# Fitting a helical minibinder to methylglyoxal synthase

A tryptophan set among leucine and phenylalanine side chains marks one end of this site on bacterial methylglyoxal synthase. From there the surface runs across neighbouring helices to a loop bearing a histidine and a leucine.

Target sequence: MTDQDVSARGVKNVALIAHDNCKQKLCNWVVRHREKFVHCRLSATGTTGKLIAEQSGLQVHRFHSGPLGGDQQIGALISEGQIDLLIFFWDPLEPMSHDPDIKALLRLATLWNVPTACNESTANFLVSSPSFSTYQPERPSFEGYLGRSVP

Starting binder: SREIERVLRAMVELYRSFGRQSAEIQQRVGNDPEESEREFAELTARFRRRRRALEREYERAQQ

The predicted pose of the binder on its target:
Amino acid sequence: MTDQDVSARGVKNVALIAHDNCKQKLCNWVVRHREKFVHCRLSATGTTGKLIAEQSGLQVHRFHSGPLGGDQQIGALISEGQIDLLIFFWDPLEPMSHDPDIKALLRLATLWNVPTACNESTANFLVSSPSFSTYQPERPSFEGYLGRSVP
Amino acid sequence: SREIERVLRAMVELYRSFGRQSAEIQQRVGNDPEESEREFAELTARFRRRRRALEREYERAQQ
């Protein structure tokens, strides 16, 4: 009941990223939890977004692939406060060539207090929360964050 | 601390600028897949170079 009451003004913006061989795993997870995402605005990098749209039937805004700046497009949205949840599956056993992009994006998500799941276990906790559809990240002031002392 | 603050602000602006430039590219040449791909690849390469430079500045400011 309360979930539908909030959806019109608190549309949850969810970013979905899968690197390497994690695309089908992320897609299967989204399909399994389809009912949680029907009222969300979904964004994804290119190939991952296509797969999710085809297999779930959900509407997905597709950015470019990673080599063409898809991760950076999502990072831009995070820096503008437009992402409420980040689901970002990547394979730690793959070569480390993606690490700078991954690290940078996670830094932004941390700065903007974006709930982030990098594995299915954490993603399950997020979608099973009674607060899932109503939660809005409290964003710390960027100026306040920058003014903190570092021990 | 002031140098760390400057680097973090520059990093955030780098992402925001990427968003604006990607939207401009899409509006101008989005109907031309070949040119769009070329321009996005160039934008992304410039982004990665600048990010790398900022990361080096951040590391120096940590010392």

All structures and binding changes here came from computer prediction, with none measured at the bench. The minibinder had 63 residues, so positions numbered 64 and above always belong to the target. Its first helix stretched from Trp112 and Phe142 towards Gln73, while its second passed His64, Leu68 and Asp101. Each round was built on and compared with the parent, the best design up to that point.

## The first helix and an outlying glutamate

With Leu8→Gly/Tyr15→Leu in round 1, the binder's predicted hold on the target loosened greatly. In the parent, Leu8 lay against Leu146, and the ring of Tyr15 sat among Gln72, Gly75 and Leu108. The variant could not be placed reliably on the target. Glycine removes a side chain and destabilizes helices, while leucine lacks tyrosine's reach, so either could have been responsible.

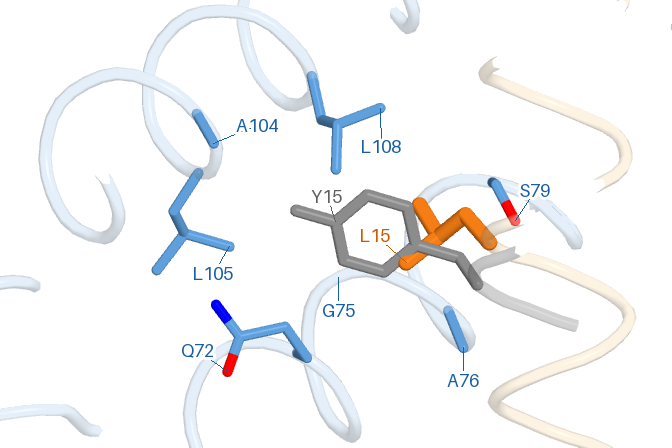
Tyr15→Leu near Gln72, Gly75 and Leu108, with the old side chain gray, the new one orange and target residues blue. Only one of the repeated predictions is pictured each time, with dashes for its possible hydrogen bonds; only those that persist from model to model count as bonds in the text.

When Glu42→Ala was made in round 2, predicted binding was comparable. Neither side chain at this second-helix position made lasting contact with the target, which probably explains the indifference. The parent was kept.

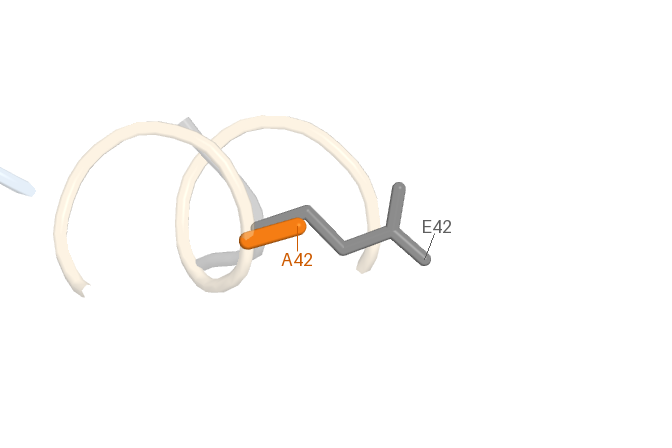
Glu42→Ala, with no target residue near enough to be drawn.

With Tyr15→His in round 3, the binder appeared to bind less tightly in the prediction. Histidine still met Gly75 and Leu108 but no longer Gln72. This lone substitution suggested that a smaller, more polar ring filled the space less well than tyrosine, which stayed.

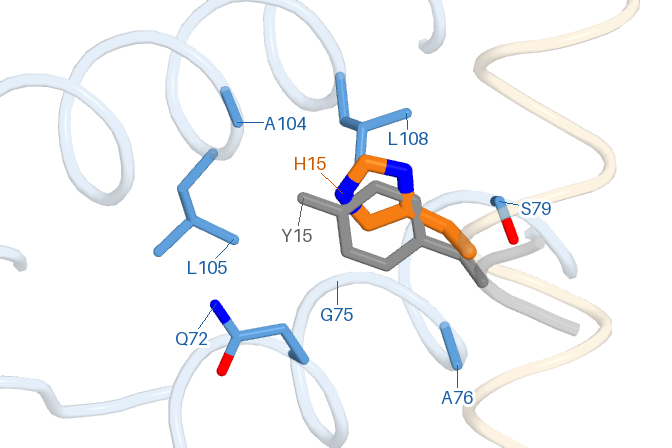
Tyr15→His beside target residues Gln72, Gly75 and Leu108.

With Glu5→Asp/Arg9→Val in round 4, the modelled hold was essentially unchanged. Arg9 had rested on Phe142 and Leu146 and formed a salt bridge with Glu143. Valine lay against Tyr145 and Leu146 instead, and Leu8 picked up Leu111. Position 5 stayed marginal, grazing Tyr145 and Arg148 in place of Leu146. New nonpolar contact may have offset the lost bridge, but the pair was not adopted.

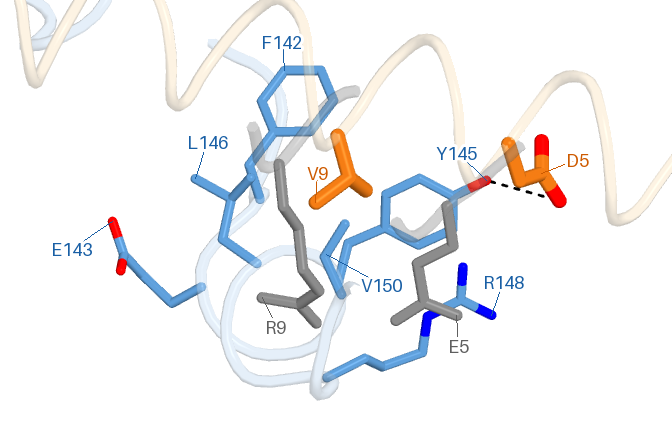
Arg9→Val/Glu5→Asp near Phe142, Glu143, Tyr145 and Leu146.

## Around Asp101, Gln72 and the loop

Once Phe47→Leu/Arg51→His was made in round 5, binding was expected to be poorer. Leucine kept phenylalanine's contact with Gln72. Arg51, however, had lain along Pro100 and paired with Asp101, whereas the shorter, mostly uncharged histidine only brushed Ala104. Phe18 and Thr44 also lost interactions with Gly69. The missing salt bridge was a plausible cause, though not an isolated one, and the parent stood.

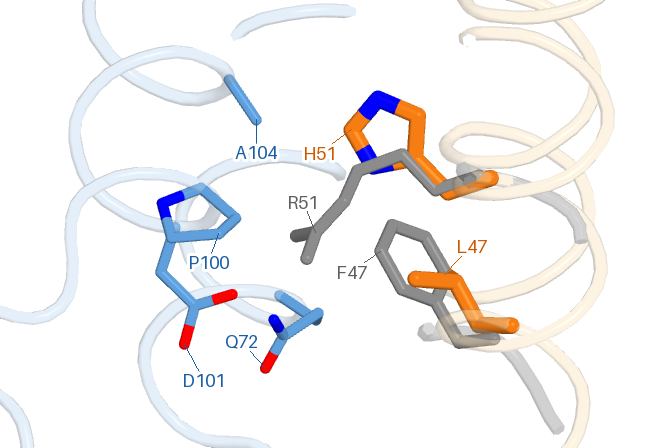
Arg51→His/Phe47→Leu beside Gln72, Pro100, Asp101 and Ala104.

With Phe40→Tyr/Ala41→Thr in round 6, the modelled binder appeared to bind about as tightly as before. Tyrosine kept the ring against His64 and added a hydrogen bond to it, while threonine, like alanine, only skimmed Leu68. Ser22 gained a hydrogen bond to Gln73, and Arg48 lost one to the Gly66 backbone. Exposed hydrogen bonds compete with water and often add little. Neither substitution was retained.

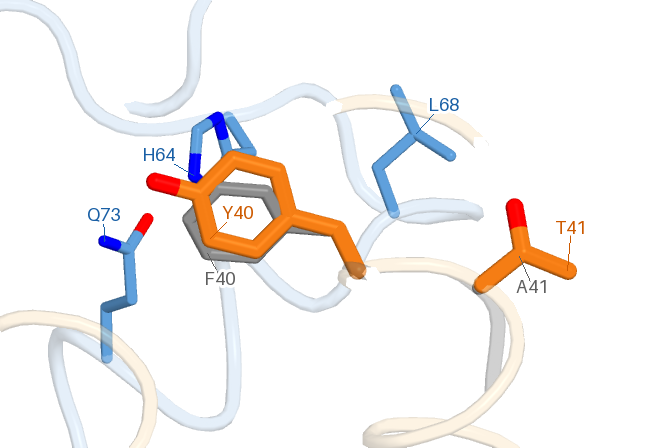
Phe40→Tyr/Ala41→Thr near His64, Leu68 and Gln73.

With Arg16→Thr/Phe18→His in round 7, the predicted hold loosened sharply. Arg16 had lain across Ser79 and Glu80, hydrogen bonding to the backbone of the former and forming a salt bridge with the latter. Phe18 had covered Gly69, Gln72 and Gln73. Threonine lacks the length and charge for the first job, and histidine is more polar than phenylalanine. No trustworthy binding arrangement emerged, so the damage could not be apportioned, and the pair was discarded.

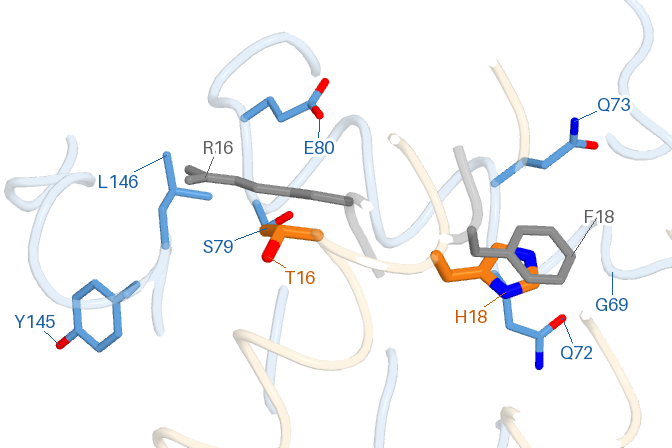
Arg16→Thr/Phe18→His near Gly69, Gln72, Gln73, Ser79 and Glu80.

After Phe18→Tyr/Phe40→Glu in round 8, predicted binding was poorer. Tyr18 stayed against Gln72 and Gln73 but exchanged packing on Gly69 for a hydrogen bond to its backbone, while Thr44 lost its own bond to Gly69. Glu40 still touched His64 and hydrogen bonded to it. The new polar interactions perhaps failed to repay the loss of nonpolar surface, and both phenylalanines remained.

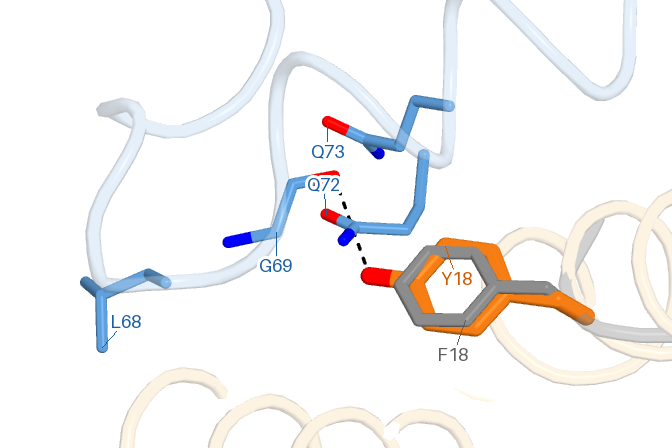
Phe18→Tyr beside Leu68, Gly69, Gln72 and Gln73.

## The rim at His64 and the second helix

With Gln26→Asp in round 9, the binder appeared to bind more tightly in the prediction. Glutamine had only grazed His64, and aspartate grazed both His64 and Gln73. Such faint contacts hardly explained the gain, although a carboxylate can make a good partner for histidine. Asp26 became part of the parent.

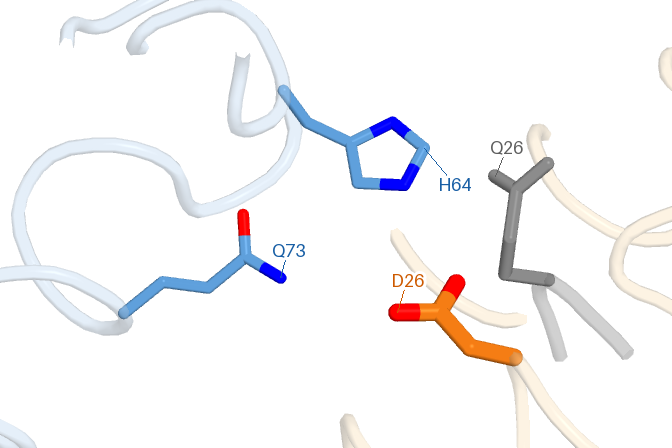
Gln26→Asp near target residues His64 and Gln73.

With Arg2→Ile/Arg51→Lys in round 10, the computed hold loosened. Position 2 had no persistent target contact either way. Lysine preserved the salt bridge to Asp101 but left Pro100, and Arg48 lost its own bridge to Asp101. Together with round 5, this suggested that arginine's length and broad tip mattered beyond its charge, though position 51 was never changed alone. The pair was dropped.

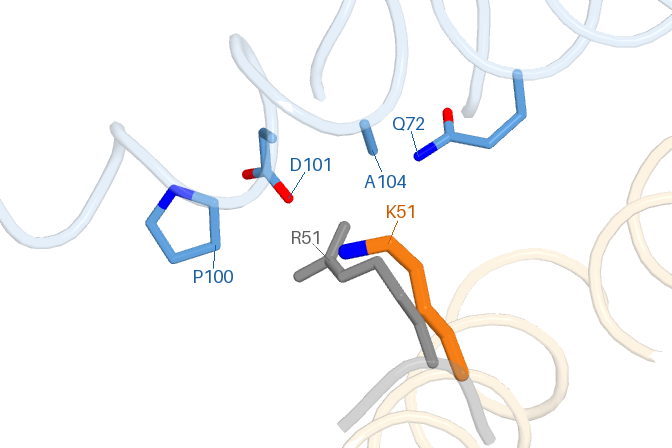
Arg51→Lys beside Pro100, Asp101 and Ala104.

When Phe40→Tyr/Phe47→Leu was made in round 11, binding was expected to be comparable. Tyr40 kept the contacts with His64 and Leu68 and extended to Gln73, forming a hydrogen bond there. Leu47 again stayed against Gln72. Its tolerance here pointed further towards Arg51→His as the trouble in round 5. The parent did not change.

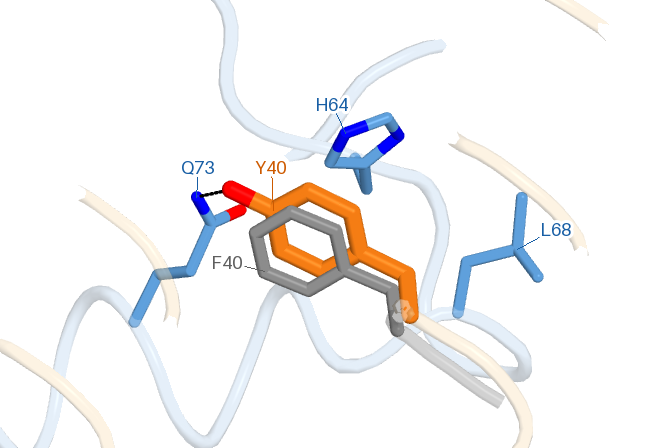
Phe40→Tyr among His64, Leu68 and Gln73.

With Asp26→Gln/Glu55→Leu in round 12, the modelled binder appeared to bind far less tightly. Position 26 lost its light touch on Gln73 and still grazed His64, while position 55 lost a faint contact with Pro100. Undoing round 9 probably contributed, and an exposed leucine may have added to the cost, but the contacts did not account for so large a drop. Asp26 and Glu55 stayed.

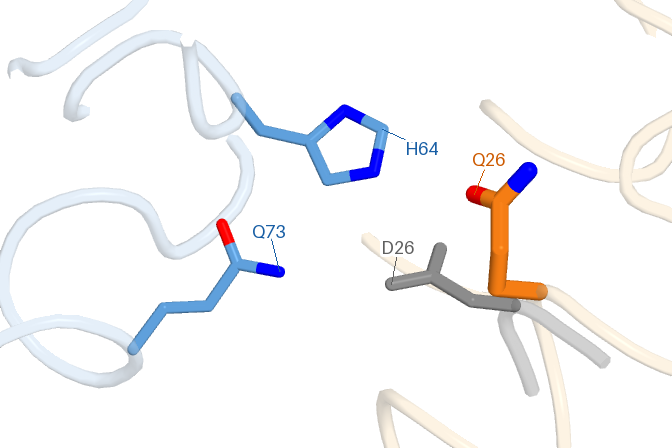
Asp26→Gln near target residues His64 and Gln73.

With Thr44→Val/Phe47→Trp in round 13, the predicted hold tightened. Threonine had touched Gly69 and hydrogen bonded to the backbone of Leu68 and Gly69; valine, similar in shape but nonpolar, rested against Leu68. Tryptophan presented a larger ring to Gln72. Elsewhere, Tyr15 gained contact with Leu105 and a hydrogen bond to its backbone, while Arg16 lost its bridge to Glu80. Better packing may have outweighed the lost polar bonds. Both substitutions entered the parent, their separate contributions unknown.

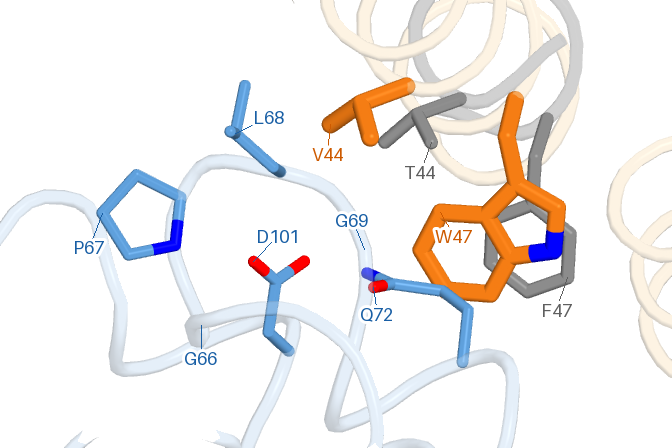
Thr44→Val/Phe47→Trp beside Leu68, Gly69 and Gln72.

## The patch around Trp112 and Phe142

After Glu5→Val/Val12→Asn in round 14, predicted binding was better. Glu5 had touched Leu146, whereas valine nestled against Phe142, Tyr145 and Leu146, a natural setting for a nonpolar group. Asn12 kept valine's contacts with Trp112 and Phe142, added Ser79 and Leu108, and hydrogen bonded to Trp112, whose ring NH can satisfy an amide oxygen. Arg51 gained Ala104 as Tyr15 left it, and Leu8 lost Leu146. Either substitution could have driven the gain, and both were carried forward.

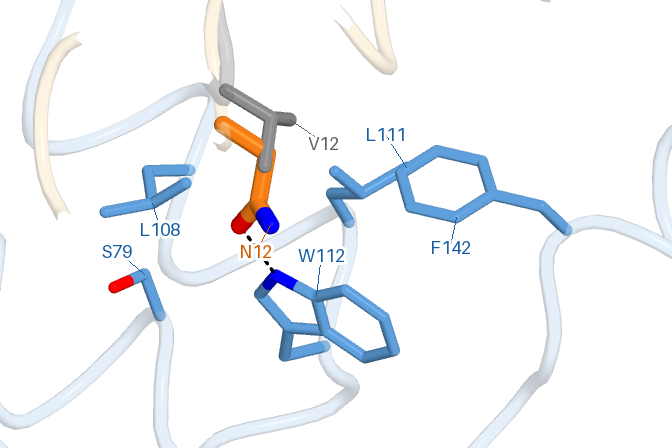
Val12→Asn among Ser79, Leu108, Trp112 and Phe142.

With Arg9→Gln in round 15, the binder appeared to bind just as tightly in the prediction. Arg9 by then had no salt bridge to Glu143 and simply leaned on Phe142, as glutamine also did. As in round 4, the charge seemed dispensable, though the parent kept its arginine.

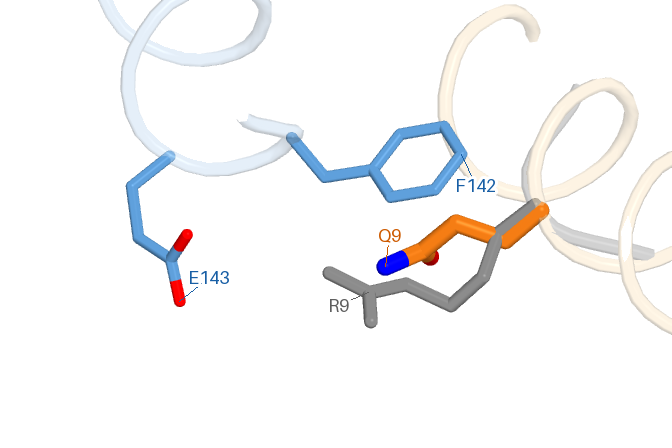
Arg9→Gln near target residues Phe142 and Glu143.

## Beside Leu68

With Val44→Leu/Glu55→Ala in round 16, the computed hold was about the same. Leucine traded valine's contact with Leu68 for Gly69 and Gln72, apparently an even exchange. Alanine gave up the faint contact with Pro100, which made the loss of that contact an unlikely explanation for round 12. The pair was not taken up.

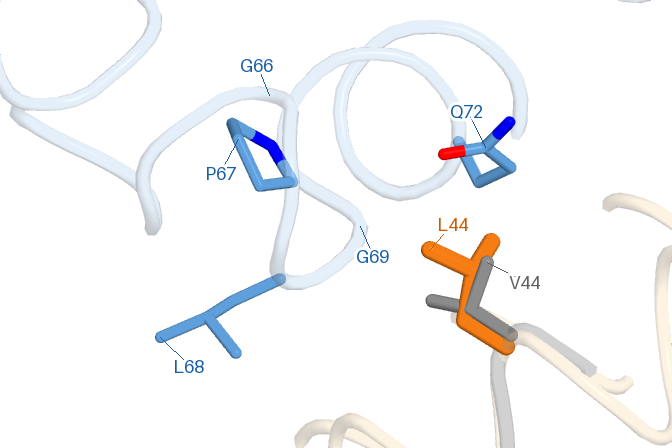
Val44→Leu beside Leu68, Gly69 and Gln72.

When Ala41→Leu was made in round 17, predicted binding was comparable. The larger side chain turned a glancing touch on Leu68 into proper packing, yet brought no clear benefit, perhaps because it lay at the edge of the interface. Ala41 was kept.

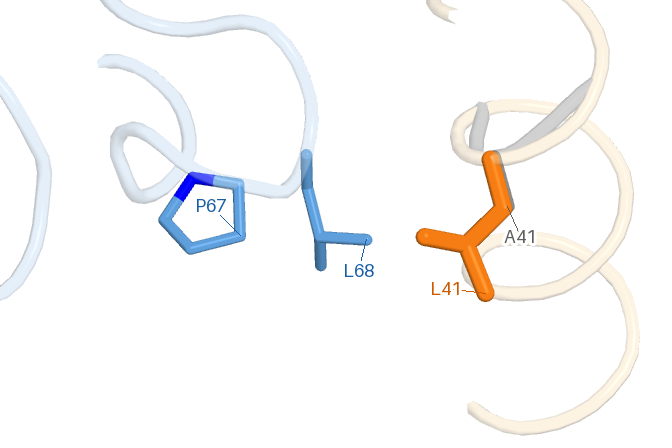
Ala41→Leu near target residues Pro67 and Leu68.

## What the target asks of a binder

The best design was the parent formed in round 14, carrying Glu5→Val/Val12→Asn/Gln26→Asp/Thr44→Val/Phe47→Trp. Its interface was modelled with confidence, and its predicted binding was far better than that of the starting design.

Final binder: SREIVRVLRAMNELYRSFGRQSAEIDQRVGNDPEESEREFAELVARWRRRRRALEREYERAQQ

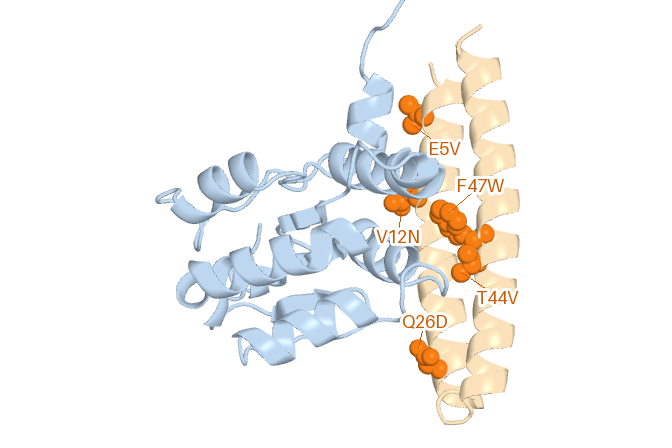
The final complex, with the target pale blue, the binder pale orange and side chains that differ from the start as orange spheres.

Along the first helix, the predictions favored tyrosine at 15, spanning Gln72, Gly75, Leu105 and Leu108, and aspartate at 26, which hydrogen bonded to His64 in the final model. These were the preferences supported by single substitutions. Nonpolar Val5 against Phe142, Tyr145 and Leu146 was favored jointly with Asn12, an amide partner for Trp112. Arg16 across Ser79 and Glu80, and Phe18 over Gly69, Gln72 and Gln73, seemed worth preserving on the evidence of paired changes.

Along the second helix, the predictions favored a nonpolar side chain at 44 near the loop together with tryptophan at 47 against Gln72. They also supported an aromatic ring at 40 by His64, and arginine at 51, joining Arg48 at Asp101. Positions 9, 41 and 42 tolerated the replacements tried.

The changes to avoid, by these predictions, were a smaller side chain at 15 and a return to glutamine at 26. Glycine at 8, shorter residues at 16 or 51, more polar rings at 18, glutamate at 40 and leucine at 55 were also suspect, although each was seen only alongside another substitution.